The target is a peptidase S24/S26A/S26B/S26C domain-containing protein from Phnomibacter.

Target sequence: MVQEKIQARNLIGEMRQKDELFDNHHFMVHSSRLAAAGFLPGDELLIDRKALPVPGAILLLELDGKLLLRRLGQQQHAWQLLPLHSGLASFEWPFYQPLPLVGVVKKILRTVAA

Starting minibinder sequence: MKESLEKVLRILEGVKKEPDDEVNLLGLEYDKETNEVTIRNSNVEKVSLPAEEFEKISDLIPLGSDKDKDYMIRFFKKLQ

Predicted structure:
């Protein structure tokens, strides 16, 4: 009984780790300019490929051969893609065009090195 | 193996570029149906290789930041 409960609990934990690996894109941040938005070099981002984009979420997008990170805003007739640092301007995306979405940032994992 | 290593090194060199106008990321993805790992950078440069080849290549990378090698090793351990 106890051994069976321990094995079942370990299996459930193992399944959840693999689900996160398979259901999410996994990135490591190298940029140093995103600190004001809370992203540091070495941070790991889990990108939920299946999440629906909602205002306030941080999106990973693919546009013109580059990856972008933007906070999603909304105006009356369009999405607004807000910058994560002051060197960039926002831009709009019409509601009738699908967002070039890679996924929604779900988690930031930060390892404290010894 | 040599060709795959050169492609991975090119991806890692792309991460070392310092884009001042957006984001610089190193990405890893596993496809369980093909058993392949895809490595990509922010310029959407990517290479896919079998997971066992990925493991061998991660051991052979003597350079790059220790962060990149450590990241690849941690990712591979999750695949096991």
């Amino acid at each position: 009984m106890v051994q069976e409960k321990i094995q079942a609990r370990n299996l459930i934990g193992e399944m959840r780790q693999k689900d996160e690996l398979f259901d999410n894109h996994h990135f490591m941040v190298h940029s140093s300019r995103l600190a004001a938005a809370g992203f540091l070099p070495g941070d790991e981002l889990l990108i939920d490929r299946k999440a629906l984009p909602v205002p306030g979420a941080i999106l990973l997008l693919e546009l013109d051969g580059k990856l972008l990170l933007r906070r999603l805003g909304q105006q009356q007739h369009a999405w607004q893609l807000l910058p994560l640092h002051s060197g960039l301007a926002s831009f709009e995306w019409p509601f009738y065009q699908p967002l070039p979405l890679v996924g929604v940032v779900k988690k930031i994992l930060r390892t404290v090195a010894a | 193996m040599k060709e795959s290593l050169e492609k991975v090194l090119r991806i890692l060199e792309g991460v070392k570029k310092e884009p001042d106008d957006e984001v610089n990321l190193l990405g890893l993805e596993y496809d369980k149906e093909t058993n392949e790992v895809t490595i990509r950078n922010s310029n959407v440069e990517k290479v896919s290789l079998p997971a066992e080849e990925f493991e061998k290549i991660s051991d052979l990378i003597p350079l790059g930041s220790d962060k990149d090698k450590d990241y690849m090793i941690r990712f591979f351990k999750k695949l096991q």

All structures and binding changes here are computed predictions, not laboratory measurements.

The first mutant alters the binder by D21E/V23D/L26F, and its predicted grip on the target loosens. In a binder loop, E21 gains a salt bridge to target K66 and a backbone hydrogen bond to target S31, while F26 keeps the strand pairing that L26 makes with target M28. D23 hydrogen-bonds to the backbone of target L69, but it also puts a charge where valine lay against target L68 and L69. That may cost more than the new bonds repay, though the substitutions are not tested separately. The starting sequence remains the working design.

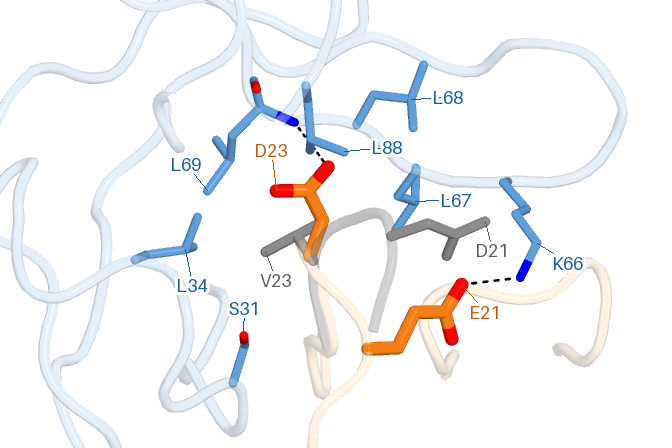
V23D and D21E near target S31, K66, L68 and L69, with old side chains in gray, new ones in orange and target residues in blue. In every panel, a dashed line is a polar contact in that particular model; the text counts only contacts that most of the models share.

For the R40Y/K67N/D68V mutant, the predicted strength of binding stays about the same. On the binder's second strand, Y40 rests on target F27 as the arginine did and adds a hydrogen bond to target H25. In the third helix, V68 gives up the aspartate's hydrogen bond to target H30, and position 67 remains marginal. Gains and losses may cancel, and the mutant is not kept.

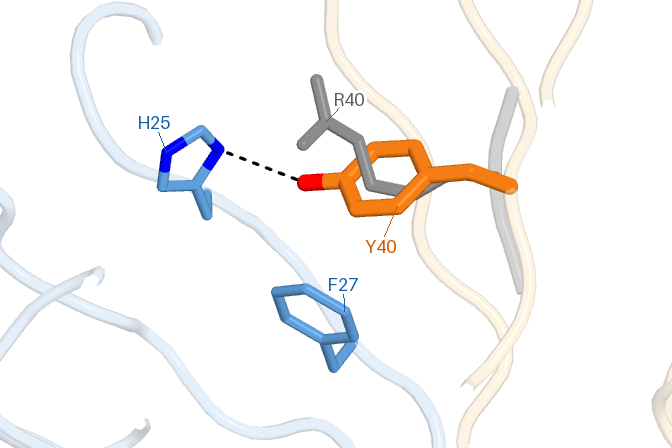
R40Y beside target H25 and F27.

Adding G27F/Y71N to the binder is expected to make binding far weaker, and the model cannot place this mutant reliably. Binder G27 lies in the first strand, just grazing target H26 and F27, where a phenyl ring may have no room. Binder Y71, in the third helix, covers target F27, M28 and E44, a surface too broad for asparagine. Either substitution could be responsible.

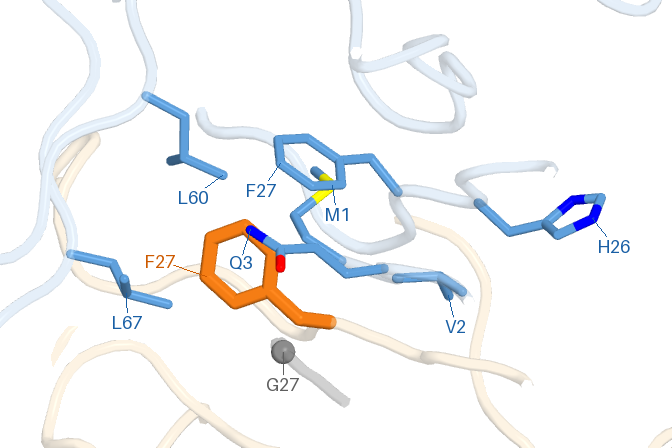
G27F with target H26, F27, L60 and L67.

The short version for L28Y: predicted binding is worse. Binder L28 pairs backbone to backbone with target H26, and with tyrosine there the complex has no dependable arrangement. Tyrosine can make the same backbone bonds, so the inferred problem is how its side chain fits.

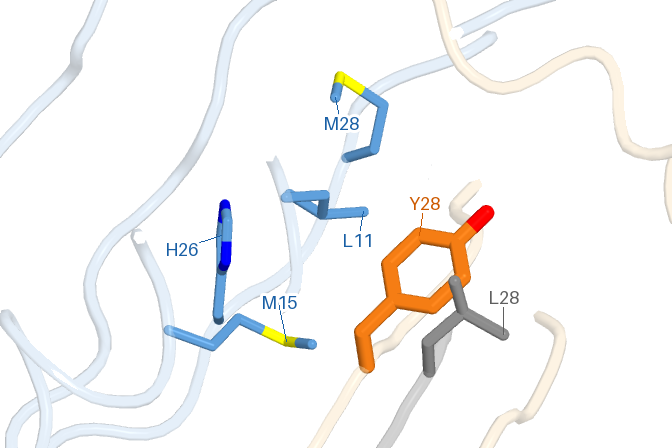
L28Y among target L11, M15, H26 and M28.

With L26N, the binder's modelled grip is greatly loosened, and no clear binding mode emerges. Binder L26 belongs to the same strand and pairs with the backbone of target M28. Asparagine is polar and a poor strand former, so it may unsettle that pairing.

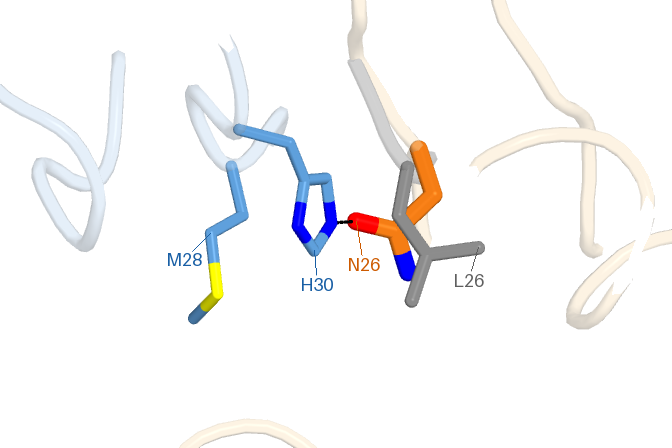
L26N next to target M28 and H30.

For E22L/N43E/Y71L, the computed strength of binding shrinks, and the binder's position becomes uncertain. Leucine at binder loop position 22 cannot make the glutamate's salt bridge to target R70, and leucine at 71 removes the ring lying over target F27 and M28. Binder N43 only brushed target G65 and K66 to begin with. The effects cannot be separated, but this is another loss involving a non-aromatic residue at 71.

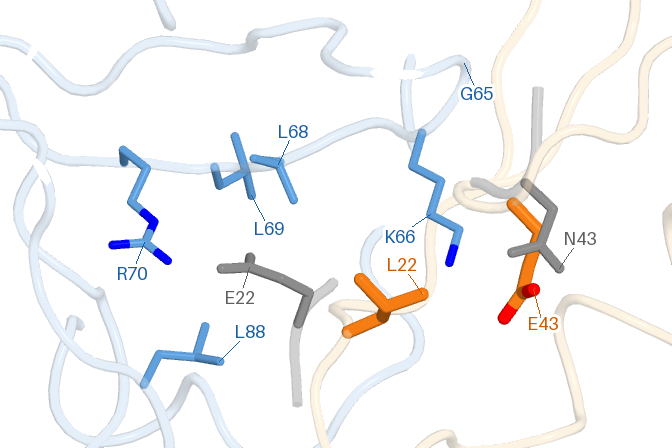
E22L and N43E near target G65, K66, L68, R70 and L88.

Introducing E29L/V44L/Y71E is expected to weaken binding, again without a trustworthy model of the complex. Binder E29 gives up its hydrogen bond to target H25 and its salt bridge to target R49. Binder V44, which sits against target E62, G65, K66 and L67, changes shape. E71 replaces a ring with an acid close to target E44, so repulsion is one plausible contributor.

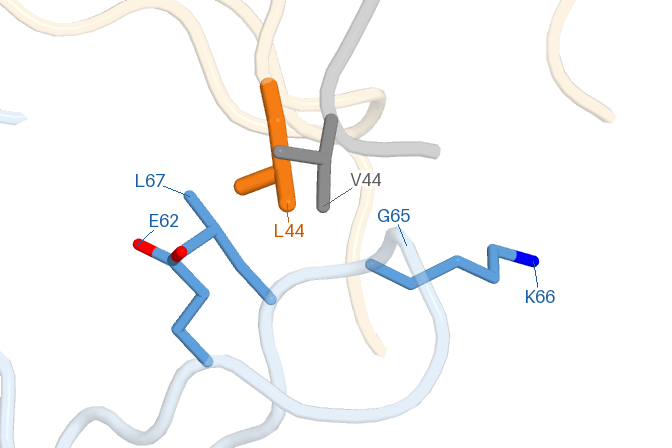
V44L against target E62, G65, K66 and L67.

In brief, L79M is predicted to bind worse. Near the end of the binder's third helix, L79 lightly touches target L21, whereas methionine grazes target K18. The whole binder shifts, and its Y71 loses packing on target F27 and hydrogen bonds to the backbone of target H26 and F27. A peripheral residue thus seems able to influence how the helix sits.

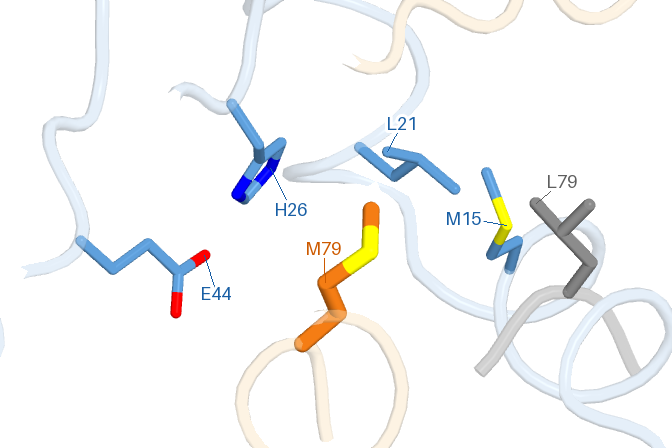
L79M with target M15, L21, H26 and E44, the old binder laid onto the new pose.

The next mutant carries Y30W/N41H/F75W, and its predicted hold on the target slackens. Binder Y30 packs against target F22, which W30 scarcely reaches. W75 keeps the phenylalanine's contact with target H26 but loses target L21, and binder H41 finds no lasting partner. The binder also moves, breaking the bonds from its E29 to target H25 and R49. The larger rings may fit poorly against the target helix bearing L21 and F22.

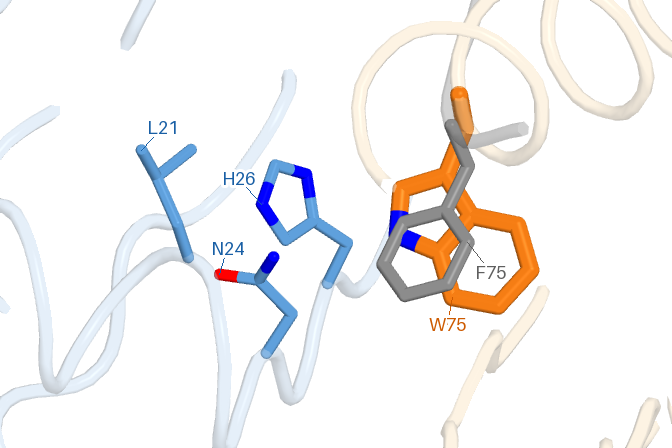
F75W beside target L21, N24 and H26.

For L25W, the predicted strength of binding falls sharply, leaving no well-defined complex. Binder L25, in the first strand, nestles against target F27 and V29. Tryptophan is also hydrophobic, so its size and rigid shape are the likely obstacles.

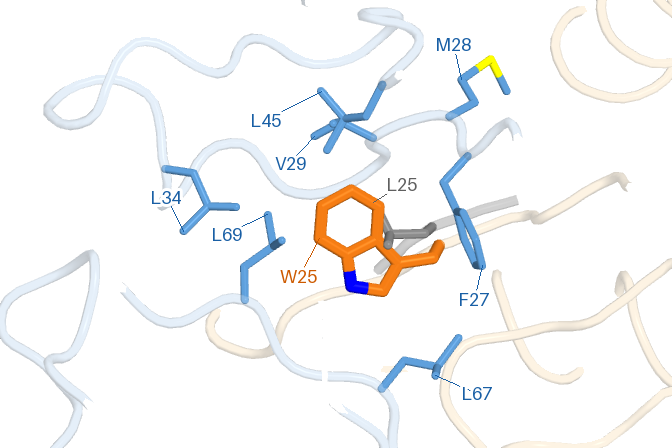
L25W among target F27, V29, L34, L67 and L69.

Adding L26V/F75M is expected to make binding weaker, and the model does not settle on a placement. Binder position 26 pairs with target M28, while binder F75 lays a flat ring on target L21 and H26 that methionine cannot reproduce. Valine suits strands well, so if position 26 contributes here, strand preference alone does not explain why leucine fares better than its replacements.

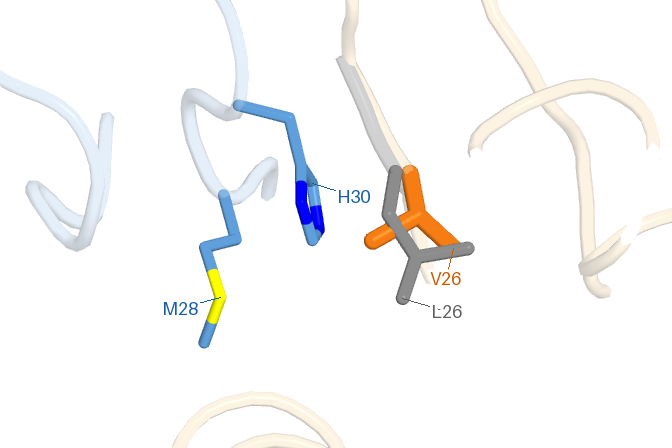
L26V next to target M28 and H30.

The short version for N24L: worse predicted binding, with the docked arrangement in doubt. Binder N24, in the loop just before the first strand, packs on target H30 and S31 and makes backbone hydrogen bonds to them. Asparagine tolerates backbone shapes that leucine disfavors and suits these polar neighbors, either of which could matter.

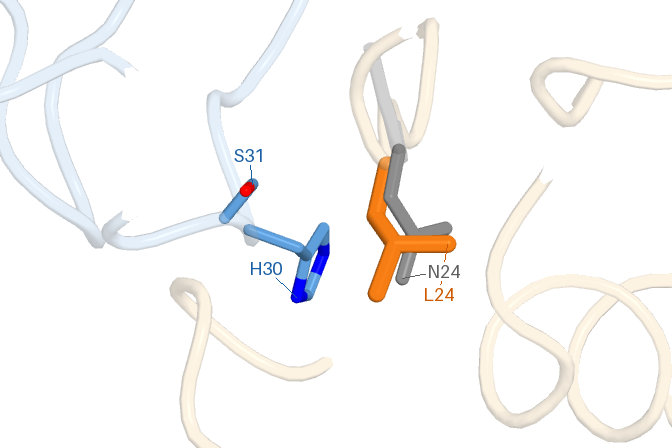
N24L beside target H30 and S31.

The binder is next altered by V23T/L79E, which loosens its modelled grip. Threonine puts a hydroxyl beside target L68 and L69 and only skims them, where valine packed. E79, like M79 earlier, trades target L21 for a glancing contact with target K18, and the binder again shifts. Its E29 loses target H25 and R49, and its V44 loses target E62. Since L79M alone is unfavorable, T23 need not be the cause.

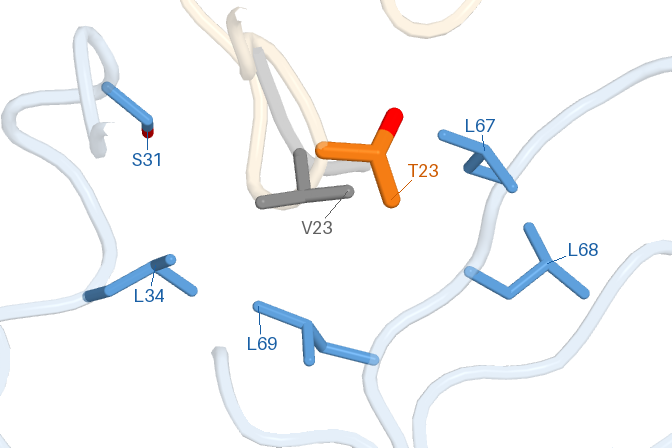
V23T near target S31, L34, L67, L68 and L69.

For V23A/E29S, the predicted strength of binding grows. Alanine still packs on target L68 and L69, and binder L25 now reaches target L69 too. A small nonpolar residue at 23 may let this stretch settle closer, without the polarity of aspartate or threonine. S29 gives up the salt bridge to target R49 and only brushes target H25, so the glutamate's bonds appear dispensable. Neither substitution can be credited alone, and the pair becomes the working design.

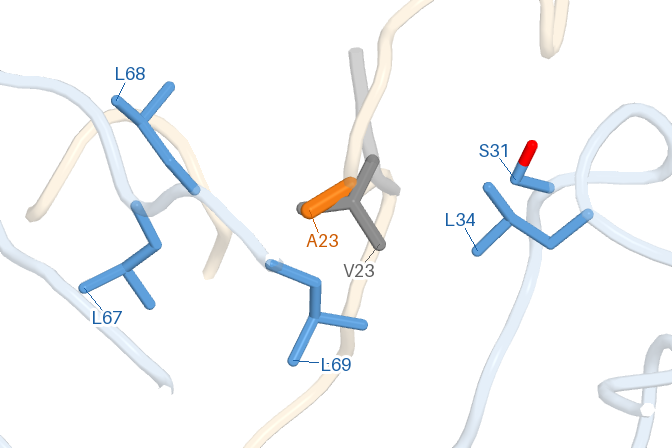
V23A near target S31, L34, L67, L68 and L69.

Adding L25F to this working design is expected to make binding weaker. Phenylalanine keeps the leucine's contacts with target F27 and V29 but loses target L69, and binder A23 comes off target L68. Together with L25W, this suggests a site that fits a branched aliphatic side chain better than a ring. The substitution is dropped.

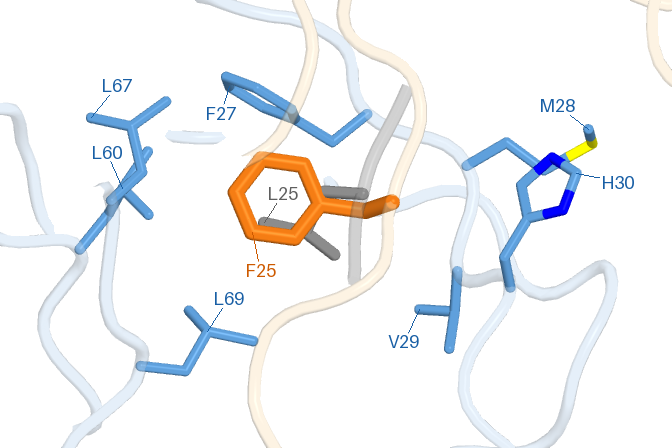
L25F among target F27, V29, L60, L67 and L69.

In short, V44I changes predicted binding little. On the binder's third strand, isoleucine meets target E62, G65, K66 and L67 just as valine does. The extra carbon seems to be tolerated without adding anything, and valine stays.

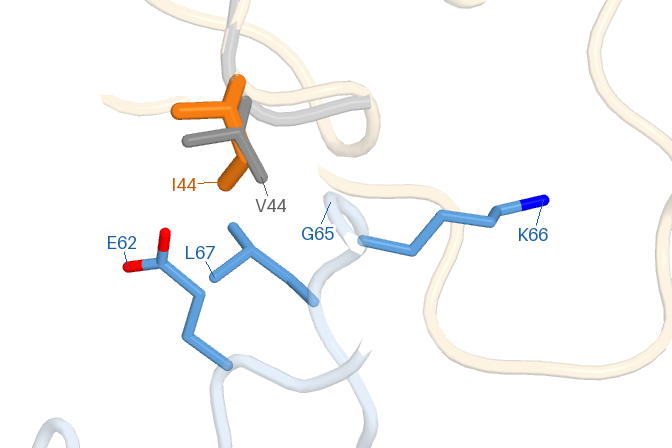
V44I against target E62, G65, K66 and L67.

With L28Q/S29L/Y71F, the binder's predicted grip loosens. Q28 retains the backbone pairing with target H26, and L29 packs on target H25 and R49. F71 loses the tyrosine's hydrogen bonds to the target backbone but still covers target H26, F27, M28 and E44. Elsewhere, binder R40 gains a salt bridge to target E62, while binder V44 loses touch with that residue. These contacts do not single out a cause, and the mutant is set aside.

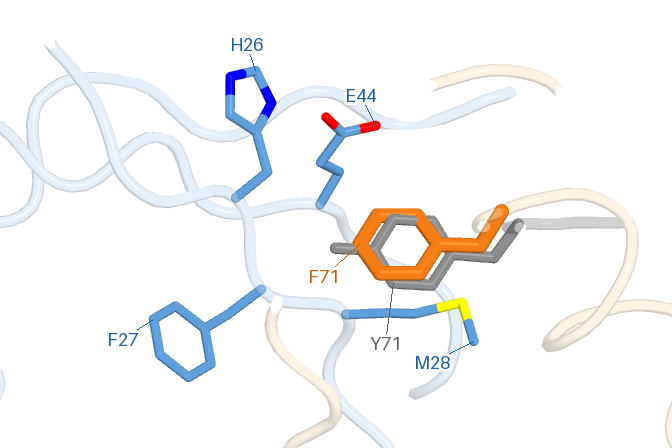
Y71F over target H26, F27, M28 and E44.

For E22D/S42G/N43D, the computed strength of binding rises. D43 turns a faint loop contact into a salt bridge with target K66, and G42 preserves the serine's backbone pairing with target L67. The shorter D22 keeps target L88 but, in this model, loses target L68 and the salt bridge to target R70. Binder R40 also pairs with target E62, and binder Y30 reaches target L21. Better charge matching around target K66 is a plausible reason, though it is not isolated. All three substitutions join the working design.

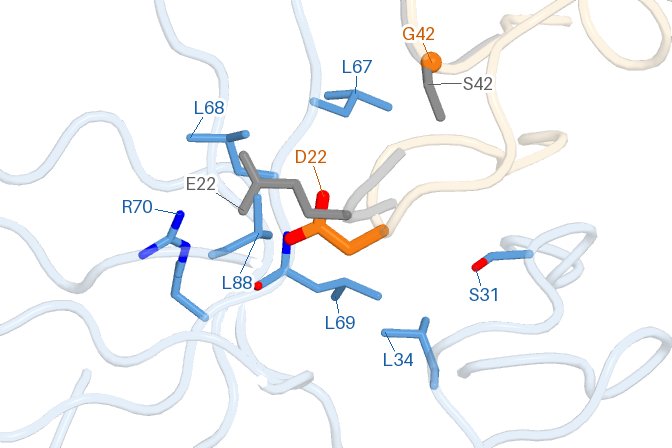
E22D and S42G near target L67, L68, L69, R70 and L88.

Adding Y71F alone to the working design is expected to make binding tighter. The tyrosine's hydrogen bonds to the backbone of target H26, F27 and M28 disappear, yet phenylalanine keeps its packing on target F27, M28 and E44 and adds target H26. Binder K67 now rests on target M28 as well. The ring appears to be what matters, and the hydroxyl may have kept it from seating fully. The loss with L28Q/S29L/Y71F therefore probably came from the other substitutions, although the background differed. Y71F is kept.

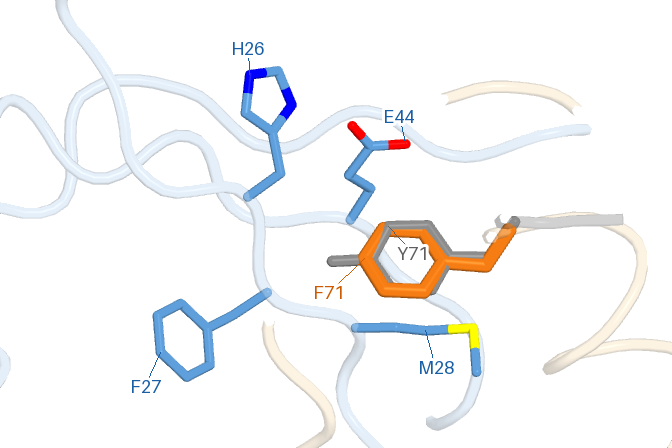
Y71F on its own, with target H26, F27, M28 and E44.

The best design overall carries E22D/V23A/E29S/S42G/N43D/Y71F. It is predicted to bind far better than the starting sequence, with a confidently modelled interface in which binder D22 does form a salt bridge to target R70, S29 hydrogen-bonds to target H25, and A23 rests on target L67.

Final sequence: MKESLEKVLRILEGVKKEPDDDANLLGLSYDKETNEVTIRNGDVEKVSLPAEEFEKISDLIPLGSDKDKDFMIRFFKKLQ

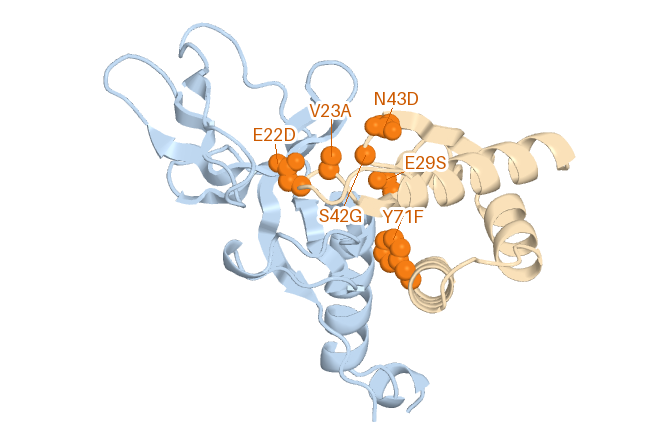
The whole final complex, with the target in pale blue, the binder in pale orange and the side chains that differ from the start as orange spheres.

Against this target, the predictions favor a binder strand that pairs with the backbone from target H26 to S31, using binder N24, L26 and L28, with a further backbone pairing between binder position 42 and target L67. Binder position 25 does best as leucine, packed on target F27, V29 and L69. Position 71 calls for an aromatic ring over target H26, F27, M28 and E44, preferably phenylalanine. Binder Y30, F75 and L79 cover target L21 and F22, and valine or isoleucine serves at 44.

The favored design also has small residues at binder positions 23 and 29 and matched charges around the edge: binder D22 with target R70, D43 with target K66, and R74 and K78 with target E44. The improvements at 22, 23, 29, 42 and 43 all come in groups, so their individual worth is uncertain.

The predictions argue against rings at binder position 25, tyrosine at 28, asparagine at 26, leucine at 24 and methionine at 79. On the weaker evidence of combined mutants, they also disfavor bulk at 27, polar residues at 23, tryptophan at 30 or 75, and non-aromatic residues at 71. Overall, they favor close fit along the paired strand over larger side chains or extra hydrogen bonds.